Mutating a minibinder against a YwbE family protein

The target is a YwbE family protein, or possibly one domain of it: MKILSFVHMNKDGKTRADVRPGMLVNIVLKKDQRTGELTQGIVKNILTSAPYHHRGIKVRLDDGQIGRVKEILPDEDF

The binding site spans strands and loops, with nonpolar side chains among many positively charged ones.

The starting binder is a helical miniprotein of 67 residues: EAELERIRQTKLAEAEAVLREKGMTIEELKAKARAYARENGFSSEAELEGPYGEEEAIMDFIYEVLQ

Predicted structure:
Amino acid sequence: MKILSFVHMNKDGKTRADVRPGMLVNIVLKKDQRTGELTQGIVKNILTSAPYHHRGIKVRLDDGQIGRVKEILPDEDF
Amino acid sequence: EAELERIRQTKLAEAEAVLREKGMTIEELKAKARAYARENGFSSEAELEGPYGEEEAIMDFIYEVLQ
């Protein structure tokens, strides 16, 4: 599998610059904080203003769910 | 940066809606948000006085407590 040189998976979603609307992400919802269960979705809004958050950048998904990014997933179309 | 401006606009709109819906003042929202941040280990008082701390605390409270 070949990835373009600048496209680099940010595993943890803690840096705001790496998270943008339209990206596919795994987030942790508030209800899942204890289990760490992941919810996959497409980012609609970035909700964290800080450039870095140690618990993950908080986002709203297209379906309205809100949580902190745990993992940024590759989009196979570039 | 246009992305940061969109984040600020979204947060302002949602905070204003919450103040209207819940009938609370901005000072009441700030106080509750700071208490929530401390209870959940978000920040110390020093971190809450940093450039992003209060904003983050307010939005965390809105999304995680008030909805």

At the start, the binder's first and fourth helices cover the target's stretch from Ile46 to Pro51, and its acidic residues pair with the target's Lys58, Arg60 and Arg68. All structures and outcomes here are computer predictions, not measurements.

1. Could changing lysine 11 to histidine give the binder a tighter hold on the target? Yes, a tighter hold is predicted. In the first helix, Lys11 hydrogen bonds to the target's Ser49. His11 keeps that bond and adds one to the backbone of the target's Leu47, suggesting that a shorter, stiffer polar side chain suits this loop. This becomes the best design so far, and each trial builds on the best available.

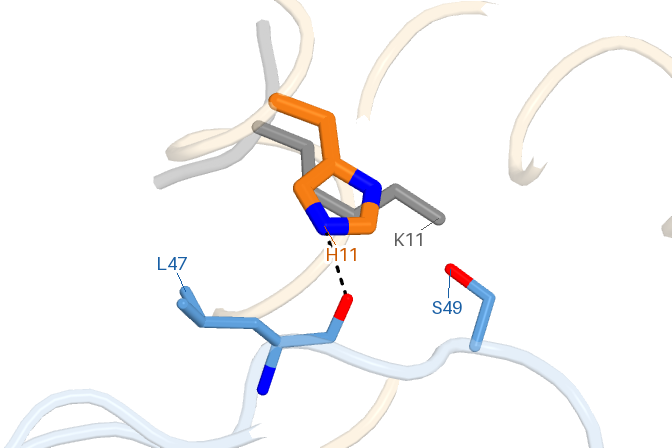
Lysine 11 to histidine, with the old side chain in gray, the new one in orange, and the target's Leu47 and Ser49 in blue. Dashes in these pictures mark polar contacts in a single prediction; the text follows the consensus of the predictions, so the two can differ.

2. Does changing tyrosine 63 to asparagine reduce the binder's affinity? Yes, predicted affinity falls. Tyr63, in the fourth helix, rests against the target's Leu47 and Ile66. Small, polar asparagine probably cannot cover this nonpolar patch, although the variant has no reliable modelled position. Tyr63 stays.

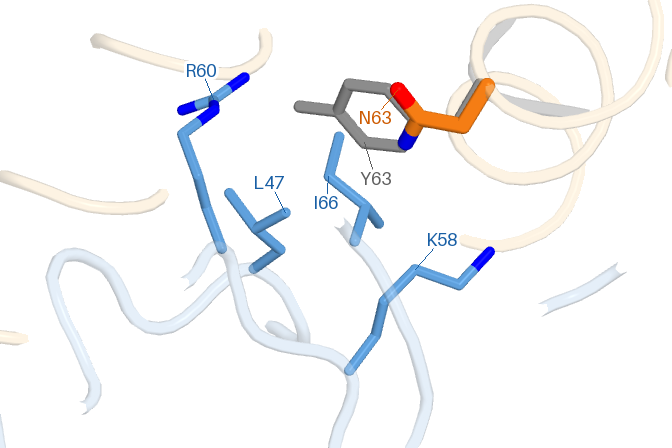
Tyrosine 63 to asparagine, overlaid on the earlier pose, with the target's Leu47, Lys58, Arg60 and Ile66.

3. Would changing isoleucine 7, histidine 11 and phenylalanine 42 all to leucine make the binder better? Probably not; it looks worse. Ile7, in the first helix, lies against the target's Ile46, Leu47 and Ser49, while Phe42, in a loop, meets the target's Arg55. Leucine reshapes both side chains and cannot supply His11's hydrogen bonds. Any of these could matter, and none is kept.

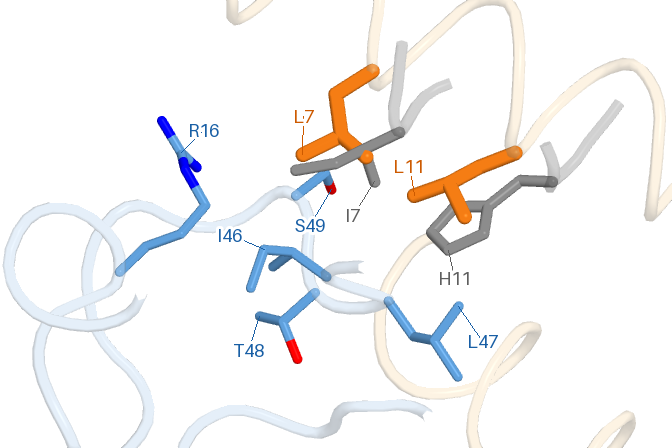
Isoleucine 7 and histidine 11 to leucine, with the target's Arg16 and Ile46 through Ser49.

4. How would changing threonine 10 to aspartate, phenylalanine 42 to leucine and glutamate 64 to phenylalanine affect engagement with the target? It greatly weakens predicted engagement. Thr10, in the first helix, has no lasting partner, but Glu64, in the fourth, touches the target's Lys30 and forms a salt bridge with its Lys58. A bulky, uncharged ring may fit poorly there, though its effect is not isolated. The set is dropped.

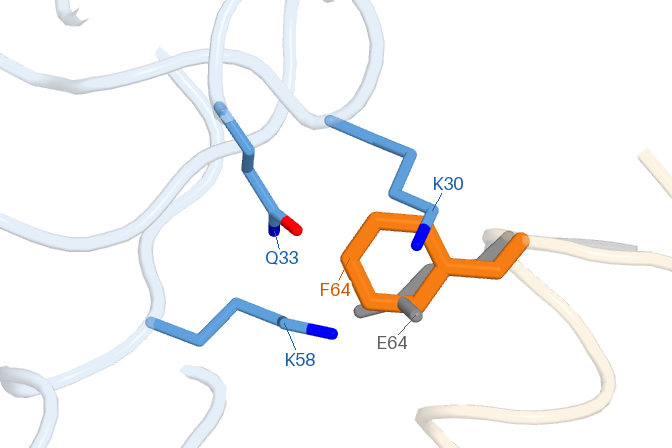
Glutamate 64 to phenylalanine, overlaid on the earlier pose, with the target's Lys30, Gln33 and Lys58.

5. Could changing aspartate 60 to glycine, isoleucine 62 to valine and glutamate 64 to phenylalanine tighten the hold? No, the modelled hold is much looser. All lie in the fourth helix, where Asp60 forms salt bridges with the target's Arg55, Lys58 and Arg68, and Ile62 makes no consistent contact. Removing both acids probably costs charge pairing, and glycine may also destabilize the helix. Nothing carries forward.

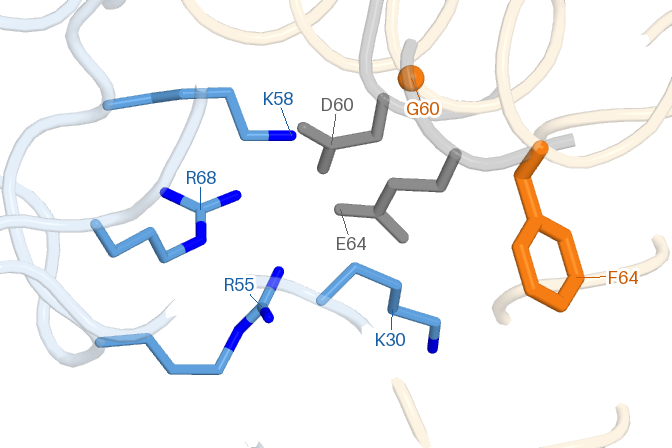
Aspartate 60 to glycine and glutamate 64 to phenylalanine, overlaid on the earlier pose, with the target's Lys30, Arg55, Lys58 and Arg68.

6. Does changing threonine 10 to glutamate, lysine 22 to histidine and phenylalanine 42 to leucine reduce affinity? Yes, it is expected to. Of these, only Phe42 steadily touches the target, so losing its ring beside the target's Arg55 is a possible cause. The two first-helix mutations could also act indirectly. All are set aside.

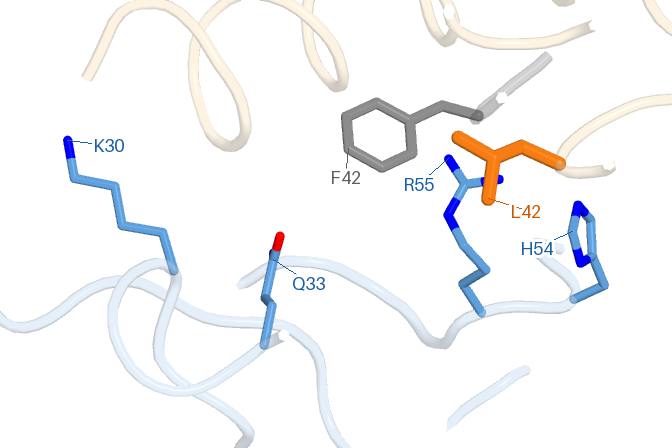
Phenylalanine 42 to leucine, with the target's Lys30, Gln33, His54 and Arg55.

7. Would changing histidine 11 to leucine, phenylalanine 42 to tyrosine and glutamate 64 to asparagine improve the binder? Probably not; the prediction is worse. Tyrosine preserves a ring in the loop, but His11's hydrogen-bonding groups disappear, as does the charge that pairs with the target's Lys58. The new contacts are uncertain, and the best design so far stands.

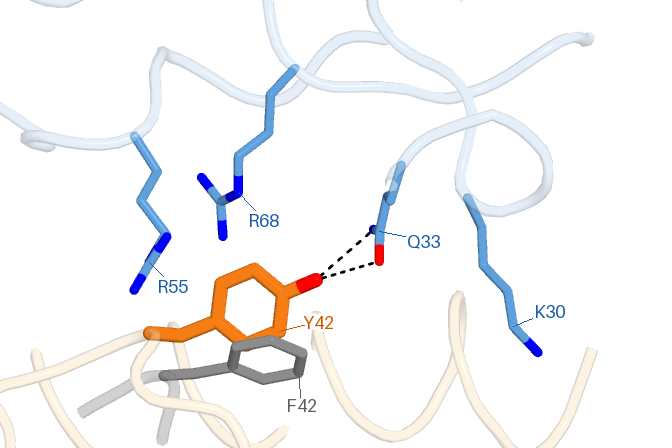
Phenylalanine 42 to tyrosine, with the target's Lys30, Gln33, Arg55 and Arg68.

8. How would changing threonine 10 to tyrosine, glutamate 56 to leucine and glutamine 67 to asparagine alter engagement? Computed engagement becomes far weaker. Glu56, in the fourth helix, leans on the target's His53, whereas Thr10 and the terminal Gln67 lack regular partners. Losing an acid near such a positive surface may be the main cost. The variant is discarded.

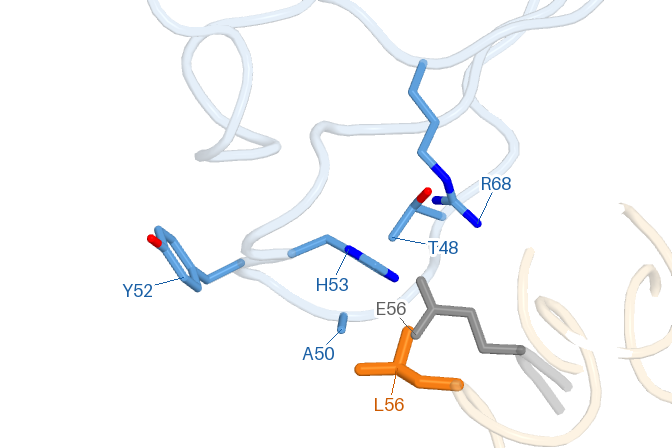
Glutamate 56 to leucine, with the target's Thr48, Ala50, Tyr52, His53 and Arg68.

9. Could changing glutamate 3 to phenylalanine, tyrosine 36 to lysine and glutamate 55 to leucine give a tighter hold? No, a far looser one is predicted. Glu3, in the first helix, grazes the target's Pro21 and Ile46, and Tyr36, in the second, brushes its Lys30. Glu55, in the fourth, hydrogen bonds to the target's Ser49. Leucine's side chain cannot do so, and the new lysine may repel Lys30. None is kept.

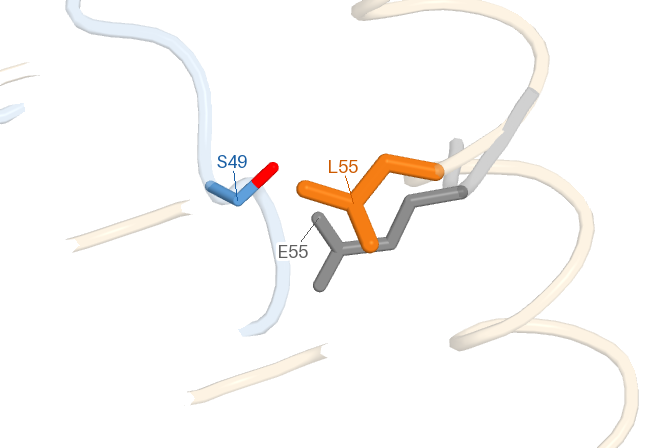
Glutamate 55 to leucine, with the target's Ser49.

10. Does changing isoleucine 7 to leucine alone reduce affinity? Yes, it lowers computed affinity. The two residues have the same size but branch differently, so the fit against the target's Ile46, Leu47 and Ser49 seems to depend on shape. Ile7 stays.

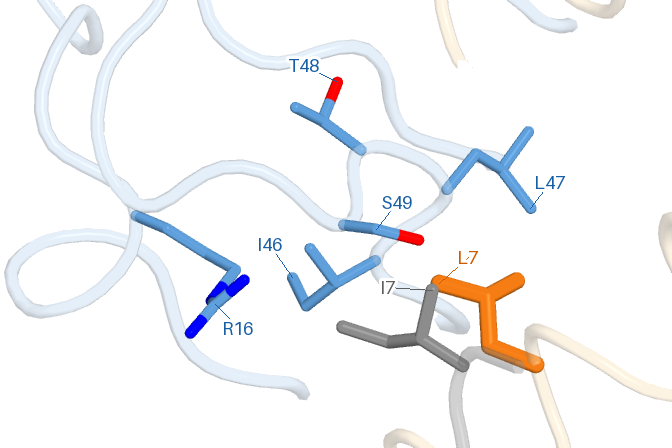
Isoleucine 7 to leucine, with the target's Arg16 and Ile46 through Ser49.

11. Would changing histidine 11 to leucine, glutamate 55 to isoleucine and aspartate 60 to glycine make the binder better? Probably not; it looks much worse. The replacements lack the groups that hydrogen bond to the target's Leu47 and Ser49 and pair with its Arg55, Lys58 and Arg68. These losses plausibly add up, and the set is dropped.

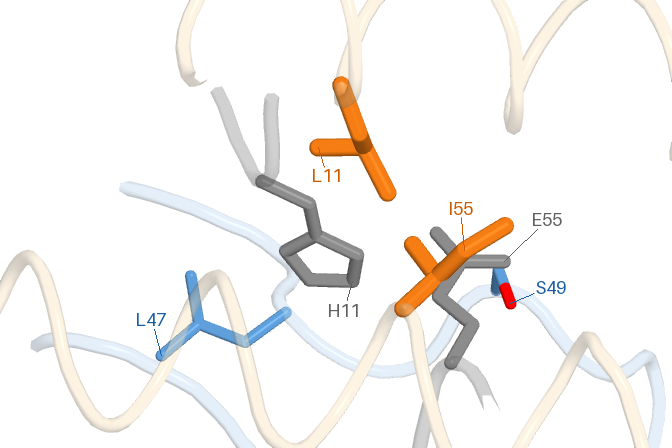
Histidine 11 to leucine and glutamate 55 to isoleucine, with the target's Leu47 and Ser49.

12. How would changing histidine 11 to tyrosine affect engagement? It weakens modelled engagement. Tyrosine can hydrogen bond, but its hydroxyl extends farther than histidine's nitrogens, perhaps too far to suit the target's Ser49 and Leu47 backbone. The variant cannot be placed reliably enough to tell. His11 remains.

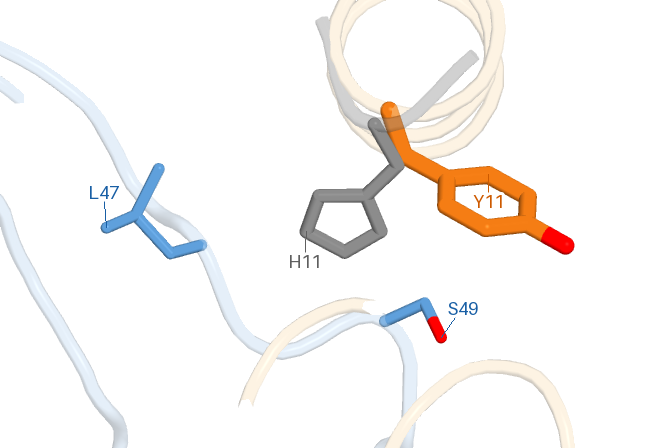
Histidine 11 to tyrosine, with the target's Leu47 and Ser49.

13. Could changing isoleucine 7 to leucine, phenylalanine 42 to leucine and glutamate 55 to isoleucine tighten the hold? No, the expected hold is much looser. Leu7 is already unfavorable alone, and giving up the ring beside the target's Arg55 and the acid bonded to its Ser49 may deepen the loss. The best design so far is unchanged.

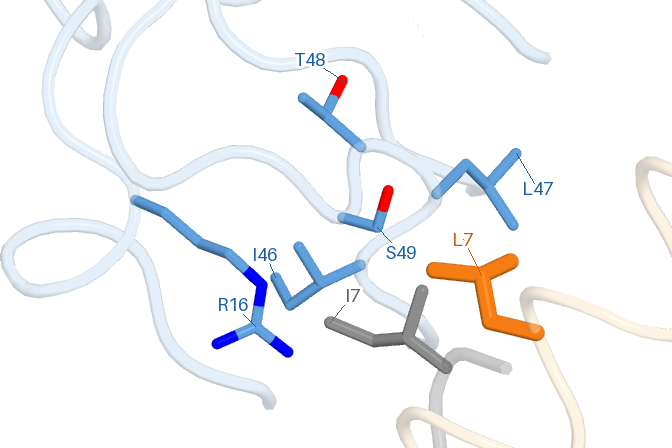
Isoleucine 7 to leucine, with the target's Arg16, Ile46, Leu47, Thr48 and Ser49.

14. Does changing phenylalanine 42 to tyrosine, tyrosine 52 to asparagine and glutamate 64 to alanine reduce affinity? Yes, predicted affinity drops sharply. The binder's Tyr52, in the fourth helix, lies across the target's Ser49, Ala50 and Pro51. Aromatic rings often sit well against proline, so asparagine may be a poor substitute, while alanine cannot form the salt bridge to the target's Lys58. All are discarded.

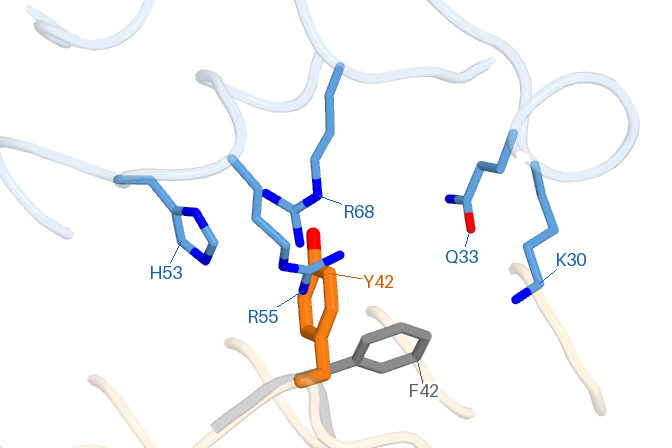
Phenylalanine 42 to tyrosine, overlaid on the earlier pose, with the target's Lys30, Gln33, His53, Arg55 and Arg68.

15. Would changing glycine 41 to aspartate, phenylalanine 42 to leucine and glutamate 64 to asparagine make the binder better? Probably, yes. The binder shifts on the target. In its loop, position 41 gains a faint contact with the target's Gln33, and position 42 trades the target's Arg55 for Lys30. Asn64 gives up the target's Lys30 and Lys58 and only skims its Ile66.

Elsewhere, Ile7 reaches the target's Arg16, and His11 swaps its earlier hydrogen bonds for one to the target's Ile46 backbone while resting against Leu47. The binder's Glu14 loses its salt bridge to the target's Arg60. These exchanges do not clearly explain the gain. Leu42 and Asn64 both appear in earlier, poorer variants, so context may matter. All three mutations carry forward.

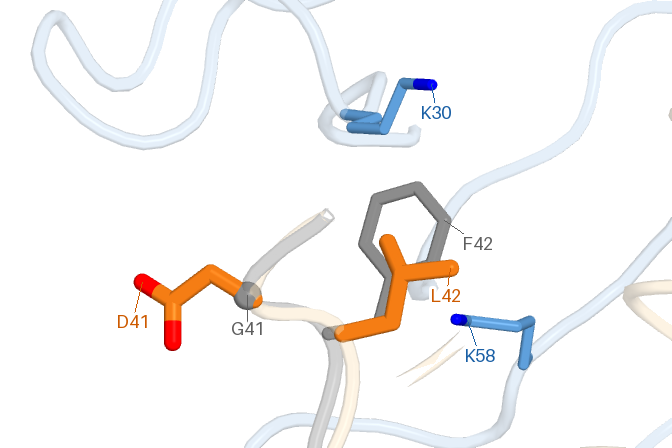
Phenylalanine 42 to leucine and glycine 41 to aspartate, with the old binder overlaid on the new pose beside the target's Lys30 and Lys58.

16. How would changing leucine 4 to serine, glutamate 55 to aspartate and isoleucine 58 to valine alter engagement? It greatly strengthens predicted engagement. Where Leu4, in the first helix, simply rests against the target's Arg16 and Ser49, Ser4 hydrogen bonds to that arginine and to the Ser49 backbone. Asp55 retains the bond to the target's Ser49, and the binder's position 58, in the fourth helix, still has no lasting partner.

The binder also adds contacts from Glu3 to the target's Arg16, from Glu56 to its Thr48, and from the Leu42 backbone to its Arg55, while Ile7 leaves the target's Ile46. A small hydroxyl plausibly suits this polar spot, but no single mutation can be credited here. All three are kept.

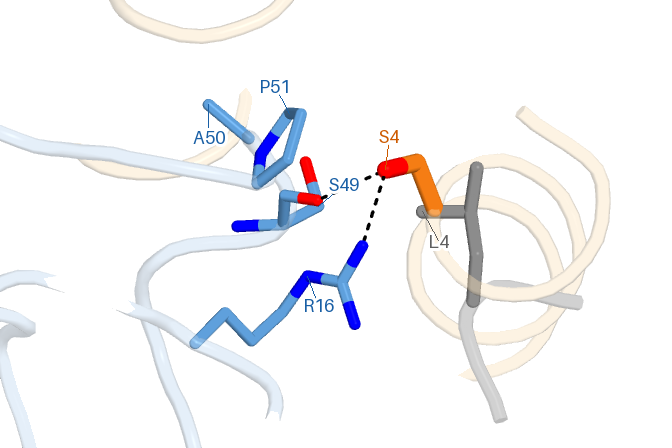
Leucine 4 to serine, with the target's Arg16, Ser49, Ala50 and Pro51.

17. Could changing aspartate 55 back to glutamate give a tighter hold? No, the computed hold is looser. Either acid hydrogen bonds to the target's Ser49. With glutamate, the binder's Ile7 gains contact with the target's Thr48, and its Glu47 bonds to the target's His54. However, Glu1 and Ile7 lose the target's Arg16, and His11 loses its bond to the target's Ile46 backbone. The longer side chain may nudge the first helix out of place. Asp55 stays.

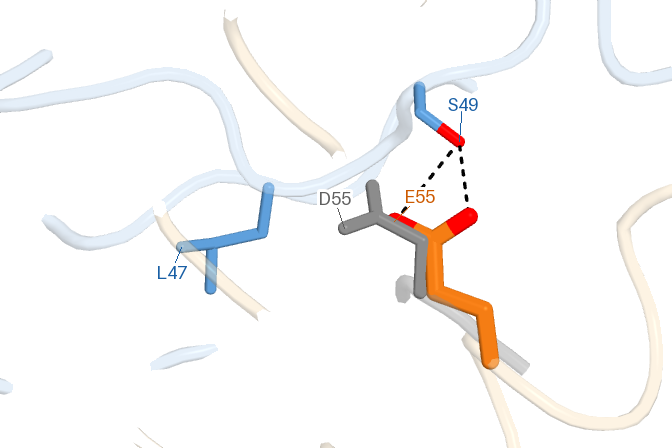
Aspartate 55 to glutamate, with the target's Leu47 and Ser49.

The best design overall comes from trial 16 and is predicted to be far better than the start. It carries Ser4, His11, Asp41, Leu42, Asp55, Val58 and Asn64: EAESERIRQTHLAEAEAVLREKGMTIEELKAKARAYARENDLSSEAELEGPYGEDEAVMDFIYNVLQ

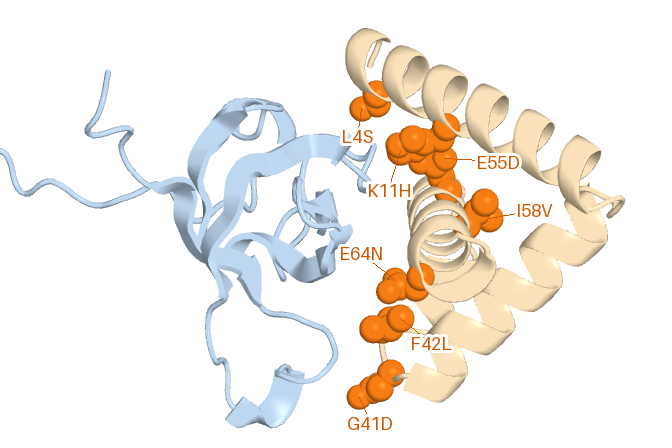
The final complex, with the target in pale blue, the binder in pale orange, and side chains that differ from the start as orange spheres.

The predictions favor a binder closely fitted to the target's Ile46 to Pro51 stretch. Single mutations give the clearest evidence: isoleucine over leucine at binder position 7, a compact hydrogen-bonding histidine at 11, the shorter acid at 55, and a broad tyrosine ring at 63 over the target's Leu47 and Ile66.

Combined mutations and modelled contacts more tentatively favor a small hydroxyl at binder position 4 beside the target's Arg16, a ring at 52 against its Pro51, and acids at 56 and 60 facing its Arg68 and Lys58. The binder's Asp41, Leu42 and Asn64 are supported only as a set. The predictions disfavor shrinking the interface tyrosines, enlarging His11, and combinations that put nonpolar residues or glycine in place of the acids at 55, 56 and 60.